The target was GlcG, a protein from Pseudomonadota; the chain used here may be just one domain of it.

Target sequence: MRYSLRLDLADAKRIAREARARAKKLGIFVSVVVLHDSGQLIYLERQDRAQFQTPEVAKGKALTAVMMRKPSKDIEDATLSRPTLATFHDGRLPIQGGYPLVSEDVRAGAIGVSGGTPDQDDQIAHAGAQAL

Starting minibinder, 67 residues: SYPSYKSLKALILLIIDVLWLMQRGDAKSAKRLLKLIKIFAKVNGLNDIYEKAKKRFDEFVEELKKQ

Modelled complex:
């Protein structure tokens, strides 16, 4: 199995810039978090108008995606159908808006977005992931 | 034993997000998230916190109907 692709800060800023451009098109203010494949933080930004909880919520969504290797929406759906999955004790927030960063089956990390509706957050996260 | 600090923090963040969704007028997303919060609270021994959040959610919905 291949080792993960290493995201650096320049990569994370590029990814966040594309996510922010999509948030601007949607007319909303967000926090964006980019995590390394290890789950460690590379980059976090909160737009001035984004609510105060959004940095931590975005981080929890990204953590869910990197640890579970799935969009956090998939983990939200799984938790609703299988409640015992809701025992997370490590900062994960299994709600929509987190997306894994994967290039040709090589894991690189995850992005998390918070500040819009769940679907808007997911759309923004997906837009950022396209810049990988 | 006591609920973990991280579980309590997660629950509080989720509750804040429900209130934000309500203020944005997205009641459908808020209701869905509240369902997840109920499940999370039950599994992690935080039901009394969920019940307080649900009461405030219901009060907020009633206030919106008066506008």

The site on the target combined a hydrophobic patch (Val57, Leu93, Ile95), its polar neighbours (Gln51, Gln53, Glu56), a largely helical stretch from Lys73 to Thr87, and loops around His89 and Gly116. The binder's first helix lay across the patch and reached both loops, while its second helix followed the helical stretch.

All structures and binding effects described here were inferred by computation, not observed in experiments. Each candidate made one change to the parent, meaning the best binder up to that point.

## Candidate 1: Lys6Gln

The Lys6Gln binder was predicted to bind about as strongly as the parent. In the first helix, Lys6 had rested against target His89 and Asp90, whereas glutamine kept only His89. Extra packing by binder Trp20 and Leu36 brought no net advantage, and the parent was retained.

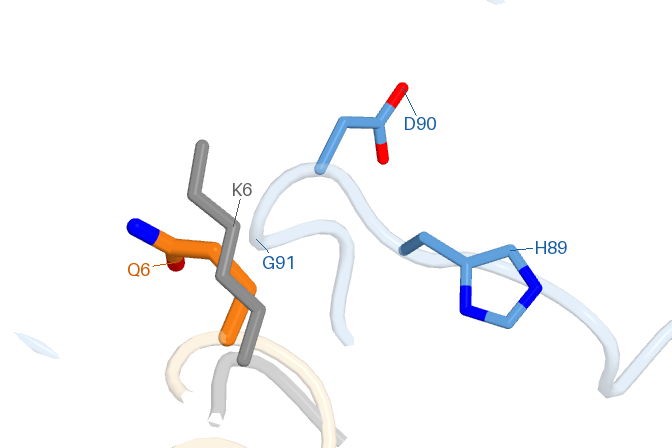
Lys6Gln, with the old side chain in gray, the new one in orange, and target His89, Asp90 and Gly91 in blue. In every panel, a dashed line is a polar contact in that particular model; the discussion ignores those that don't recur across predictions.

## Candidate 2: Asp17Glu

The effect of Asp17Glu was to raise predicted affinity. Aspartate, in the first helix, had only grazed target Gln53, Val57, Ile95 and Ser114. Glutamate hydrogen-bonded to Gln53 and packed against Val57. Since the charge was unchanged, the extra methylene probably helped by extending the side chain's reach. This candidate became the parent.

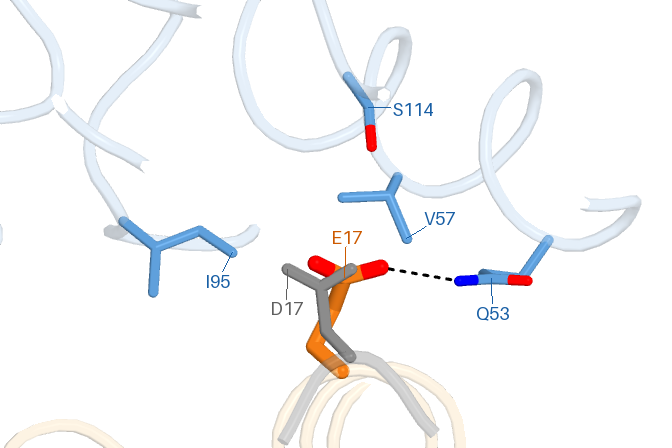
Asp17Glu beside target Gln53, Val57, Ile95 and Ser114.

## Candidate 3: Leu13His

Leu13His on the binder sent modelled binding down relative to the parent. From the first helix, leucine had contacted target Glu56, Val57 and Leu93; histidine lost Leu93. Binder Lys6 and Ser7 also lost hold of target His89, and binder Asn44 lost its hydrogen bond to the target's Ala86 backbone. A polar ring probably suited the hydrophobic patch poorly and unsettled the wider fit. Leucine stayed.

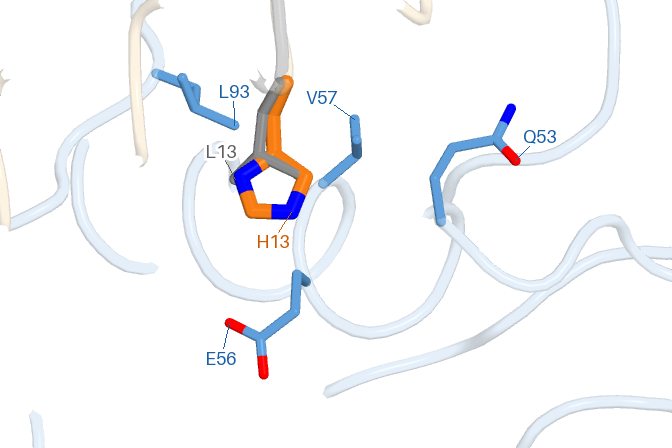
Leu13His beside target Gln53, Glu56, Val57 and Leu93.

## Candidate 4: Arg24Gln

With Arg24Gln in place, predicted binding stayed about level. Arginine, near the end of the first helix, had leaned on target Gly116, while glutamine found no lasting contact. Arginine's contact apparently offered little net benefit, and the change was not kept.

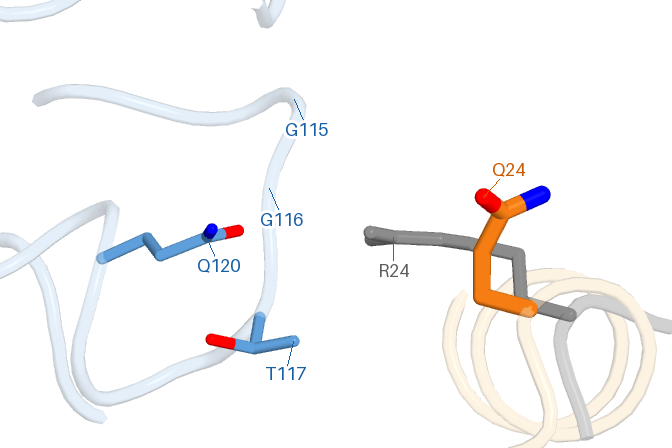
Arg24Gln near target Gly115, Gly116, Thr117 and Gln120.

## Candidate 5: Ile16Thr

When evaluated, Ile16Thr roughly matched the parent in computed binding. Both side chains packed against target Gln53 from the first helix, suggesting that this contact did not require a large hydrophobic group. Isoleucine remained.

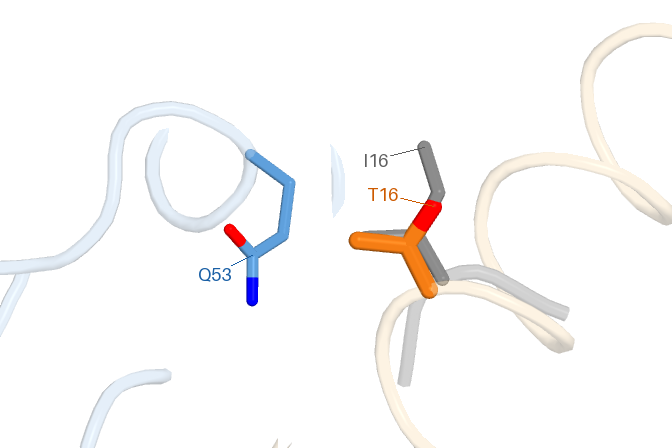
Ile16Thr next to target Gln53.

## Candidate 6: Lys9Gln

Lys9Gln left expected affinity essentially unchanged. It removed a salt bridge from the first helix to target Glu56, and glutamine had no steady partner. Binder Ser7 gained a hydrogen bond to the backbone of target Phe88, which may have compensated, or the bridge may have been worth little. The parent stood.

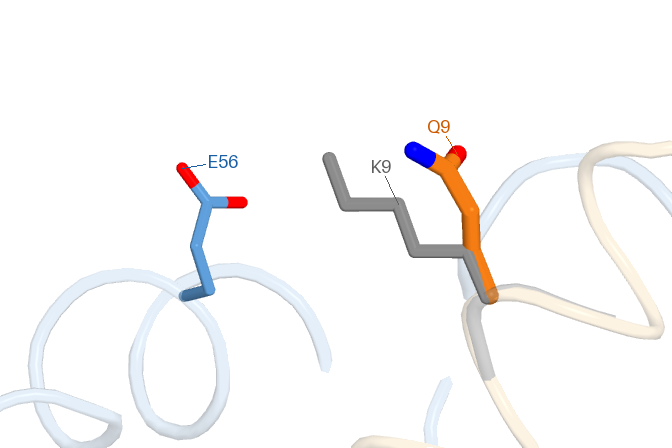
Lys9Gln next to target Glu56.

## Candidate 7: Arg24Ala

For Arg24Ala, modelled binding was flat against the parent. Trimming the side chain to a methyl group gave up the contact with target Gly116, again suggesting that arginine was dispensable. Alanine was not adopted.

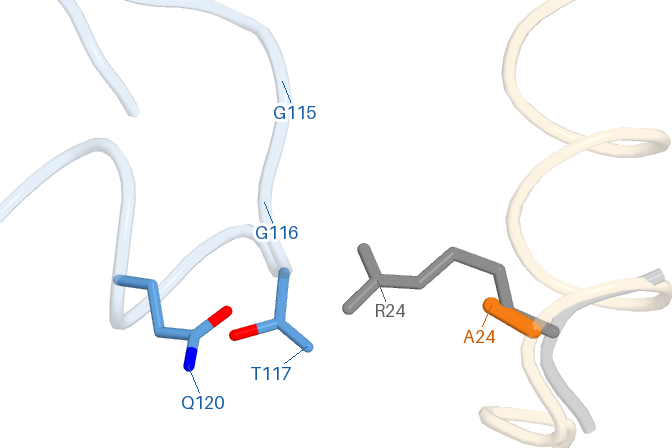
Arg24Ala near target Gly115, Gly116, Thr117 and Gln120.

## Candidate 8: Ala10Gly

With Ala10Gly, predicted binding held steady. Alanine had only brushed target Leu93, and glycine brushed Phe88 and Leu93. Glycine tends to destabilize helices, but no penalty was evident at this first-helix position. The parent kept alanine.

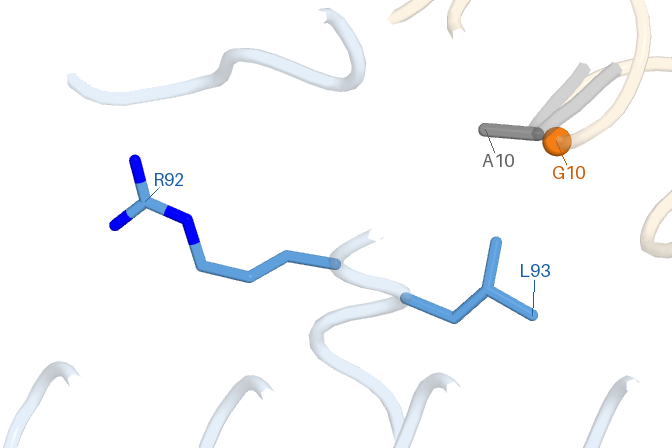
Ala10Gly beside target Arg92 and Leu93.

## Candidate 9: Arg24Met

The Arg24Met binder was predicted to bind more strongly than the parent. Methionine preserved the contact with target Gly116 and added Thr117. Binder Asp26 also settled against Thr117, although binder Ser7 lost its hydrogen bond to target His89. Glutamine and alanine had removed the same charge without benefit, so the gain probably came from fitting a flexible, nonpolar chain against the loop. This candidate, which also carried Glu17, became the parent.

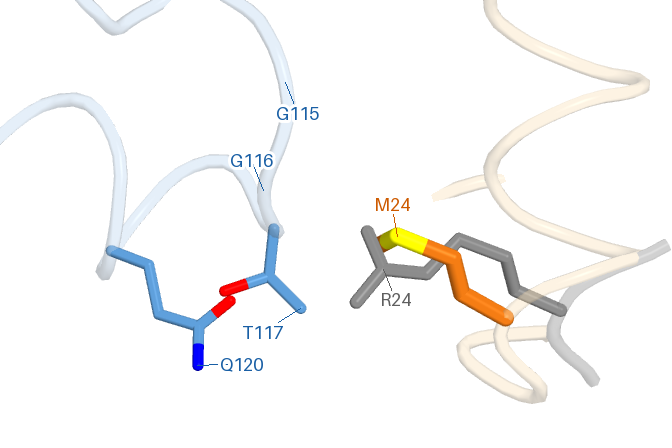
Arg24Met near target Gly115, Gly116, Thr117 and Gln120.

## Candidate 10: Lys6Gln

Tried on the new parent, Lys6Gln made little difference to computed affinity. Lysine now lay against target Asp90, and glutamine lay against His89 instead. The exchange appeared even and was not carried forward.

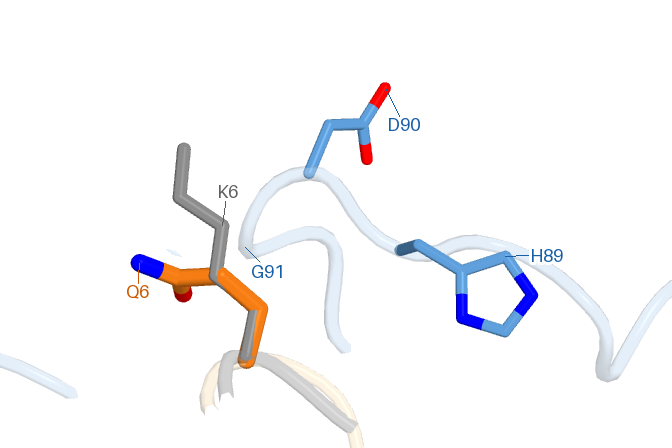
Lys6Gln beside target His89, Asp90 and Gly91.

## Candidate 11: Trp20His

Trp20His on the binder left predicted binding on a par with the parent. Like tryptophan, this first-helix histidine packed against target Gln51 and hydrogen-bonded to the Gly115 backbone. Both it and binder Gln23 added hydrogen bonds to Gln51, but binder Ile16 and Lys35 lost contact with target Phe52 and Leu80, respectively. Gains and losses may have cancelled, and tryptophan stayed.

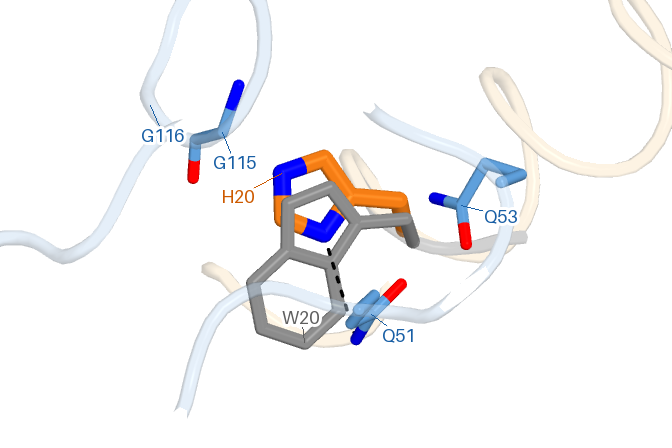
Trp20His among target Gln51, Gln53, Gly115 and Gly116.

## Candidate 12: Pro3Ala

With Pro3Ala in place, modelled binding remained much the same. Proline, in the binder's opening loop, had no stable contact, whereas alanine reached target His89. Binder Ser7 regained its hydrogen bond to His89, while binder Lys6 left target Asp90. The change was set aside.

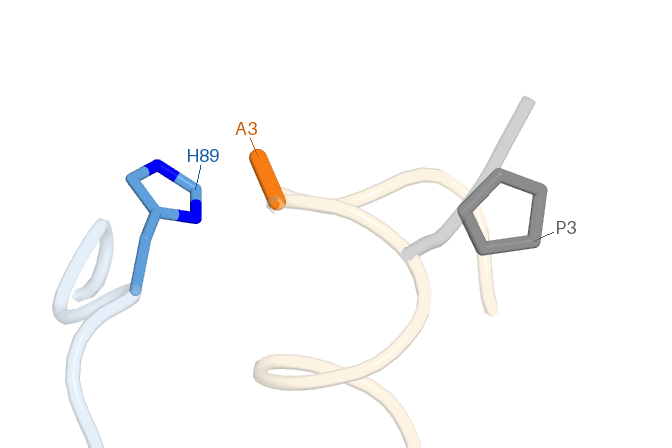
Pro3Ala near target His89, with the old binder superimposed on the new pose.

## Candidate 13: Ile16Leu

On evaluation, Ile16Leu was expected to bind about as well as the parent. Isoleucine had touched target Phe52 and Gln53, and leucine touched only Gln53. Together with the threonine result, this suggested a tolerant position. The parent was unchanged.

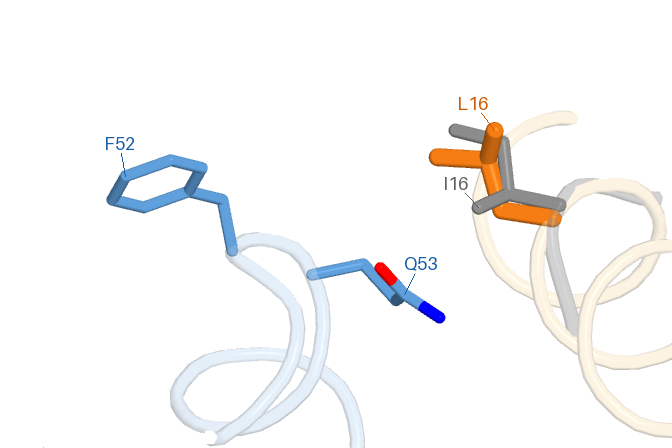
Ile16Leu beside target Phe52 and Gln53.

## Candidate 14: Phe40Tyr

Phe40Tyr kept predicted affinity about where it was. In the second helix, phenylalanine had scarcely reached target Ala86. Tyrosine packed against it and hydrogen-bonded to the target's Phe88 backbone, while binder Ser7 again bonded to target His89. The cost of stripping water from the hydroxyl may have offset these gains. Phenylalanine remained.

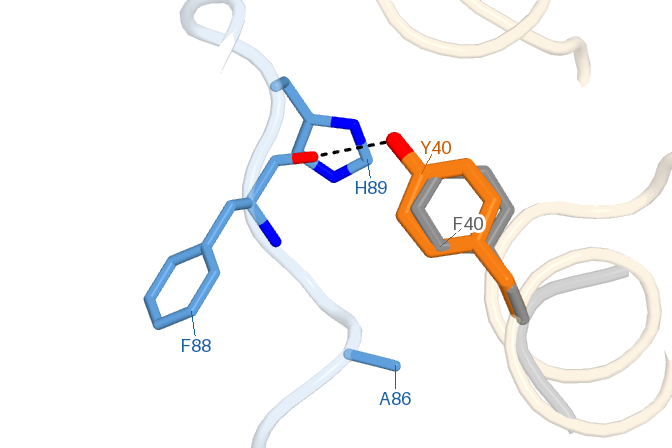
Phe40Tyr beside target Ala86, Phe88 and His89.

## Candidate 15: Leu36Phe

For Leu36Phe, computed binding was flat relative to the parent. From the second helix, leucine had covered target Thr79 and Leu80, and the larger ring additionally reached Glu76, Pro94 and Ile95. The contacts did not explain why broader packing brought no gain. Leucine was retained.

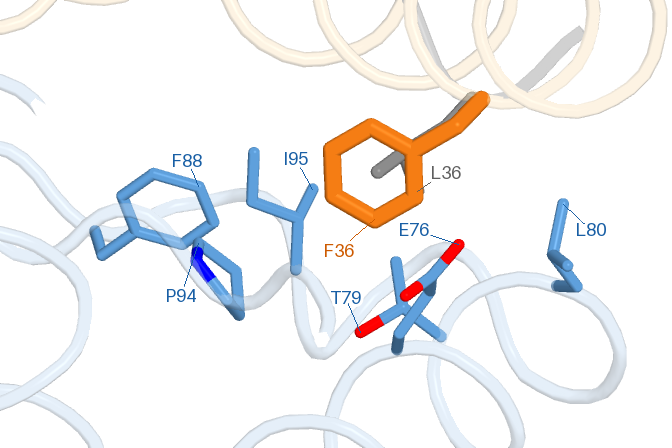
Leu36Phe among target Glu76, Thr79, Leu80, Phe88, Pro94 and Ile95.

## Candidate 16: Trp20Phe

With Trp20Phe, expected binding stayed level. Phenylalanine could not donate tryptophan's hydrogen bond to the backbone of target Gly115, but it packed against that residue and still met Gln51. The hydrogen bond therefore seemed replaceable. The change was not kept.

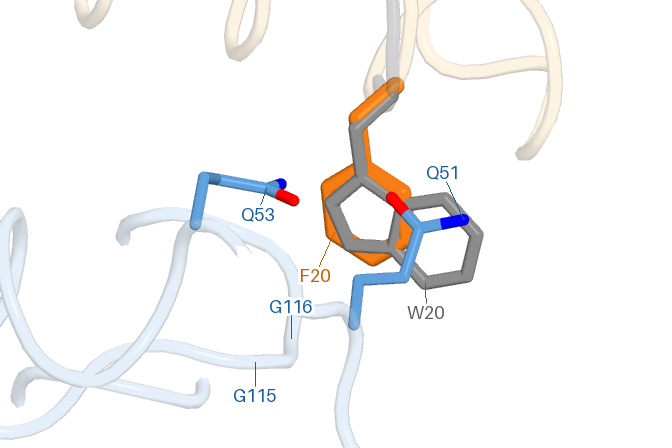
Trp20Phe among target Gln51, Gln53, Gly115 and Gly116.

## Candidate 17: Lys9Arg

The Lys9Arg binder was predicted to bind about as strongly as the parent. Arginine preserved the salt bridge to target Glu56 and added packing against it. Neither removing this pairing nor enlarging it had mattered much, and lysine stayed.

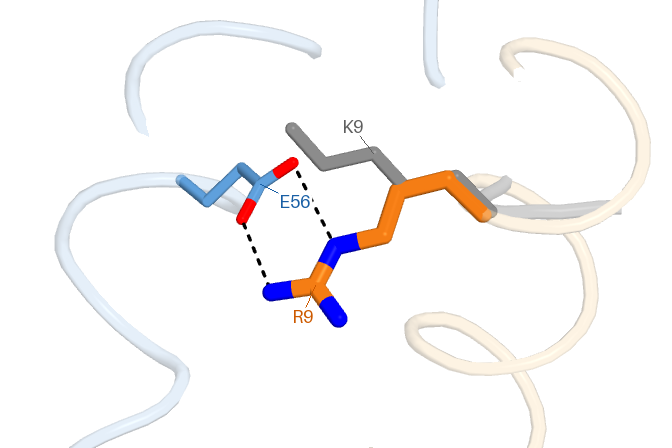
Lys9Arg next to target Glu56.

## The final design

The best design was candidate 9, which combined Asp17Glu+Arg24Met. It was predicted to bind far better than the starting binder, and its interface was modelled with confidence.

Final sequence: SYPSYKSLKALILLIIEVLWLMQMGDAKSAKRLLKLIKIFAKVNGLNDIYEKAKKRFDEFVEELKKQ

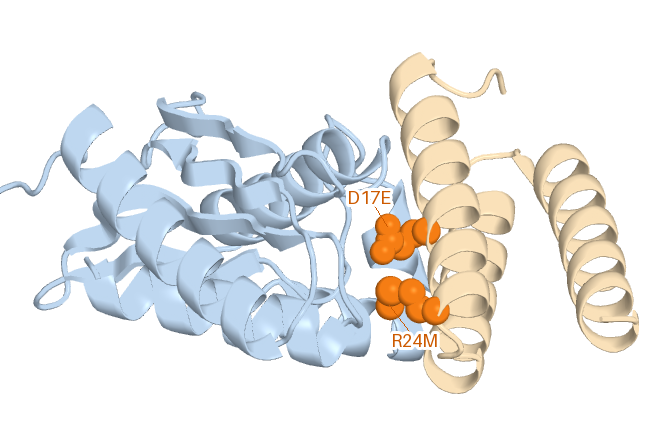
The final complex, with the target in pale blue, the binder in pale orange, and the changed side chains Glu17 and Met24 as orange spheres.

## What the predictions favored

Along the binder's first helix, the predictions favored leucine at position 13 against target Val57 and Leu93, glutamate over the shorter aspartate at 17, and a long nonpolar side chain, methionine, at 24 against target Gly116 and Thr117. In the final model, Glu17 retained its packing on target Val57 but not its hydrogen bond to Gln53, so reach was a safer lesson than that particular bond.

Other binder contacts persisted but were never tested by substitution. Hydrophobic Leu14 met target Leu93 and Ile95, while Ile39 and Val43 lined the target from Leu80 to Thr87. Binder Arg32 formed salt bridges with target Glu76 and Asp77, despite the nearby positive charge of Lys73, and binder Asn44 hydrogen-bonded to the target's Ala86 backbone.

Binder position 20 accepted each aromatic ring tried, and positions 3, 6, 9, 10, 16, 36 and 40 tolerated their changes without clear gain, even when contacts were added. The predictions argued against histidine, and perhaps other polar groups, at position 13, and gave no reason to choose side chains at 24 that failed to engage the target's loop.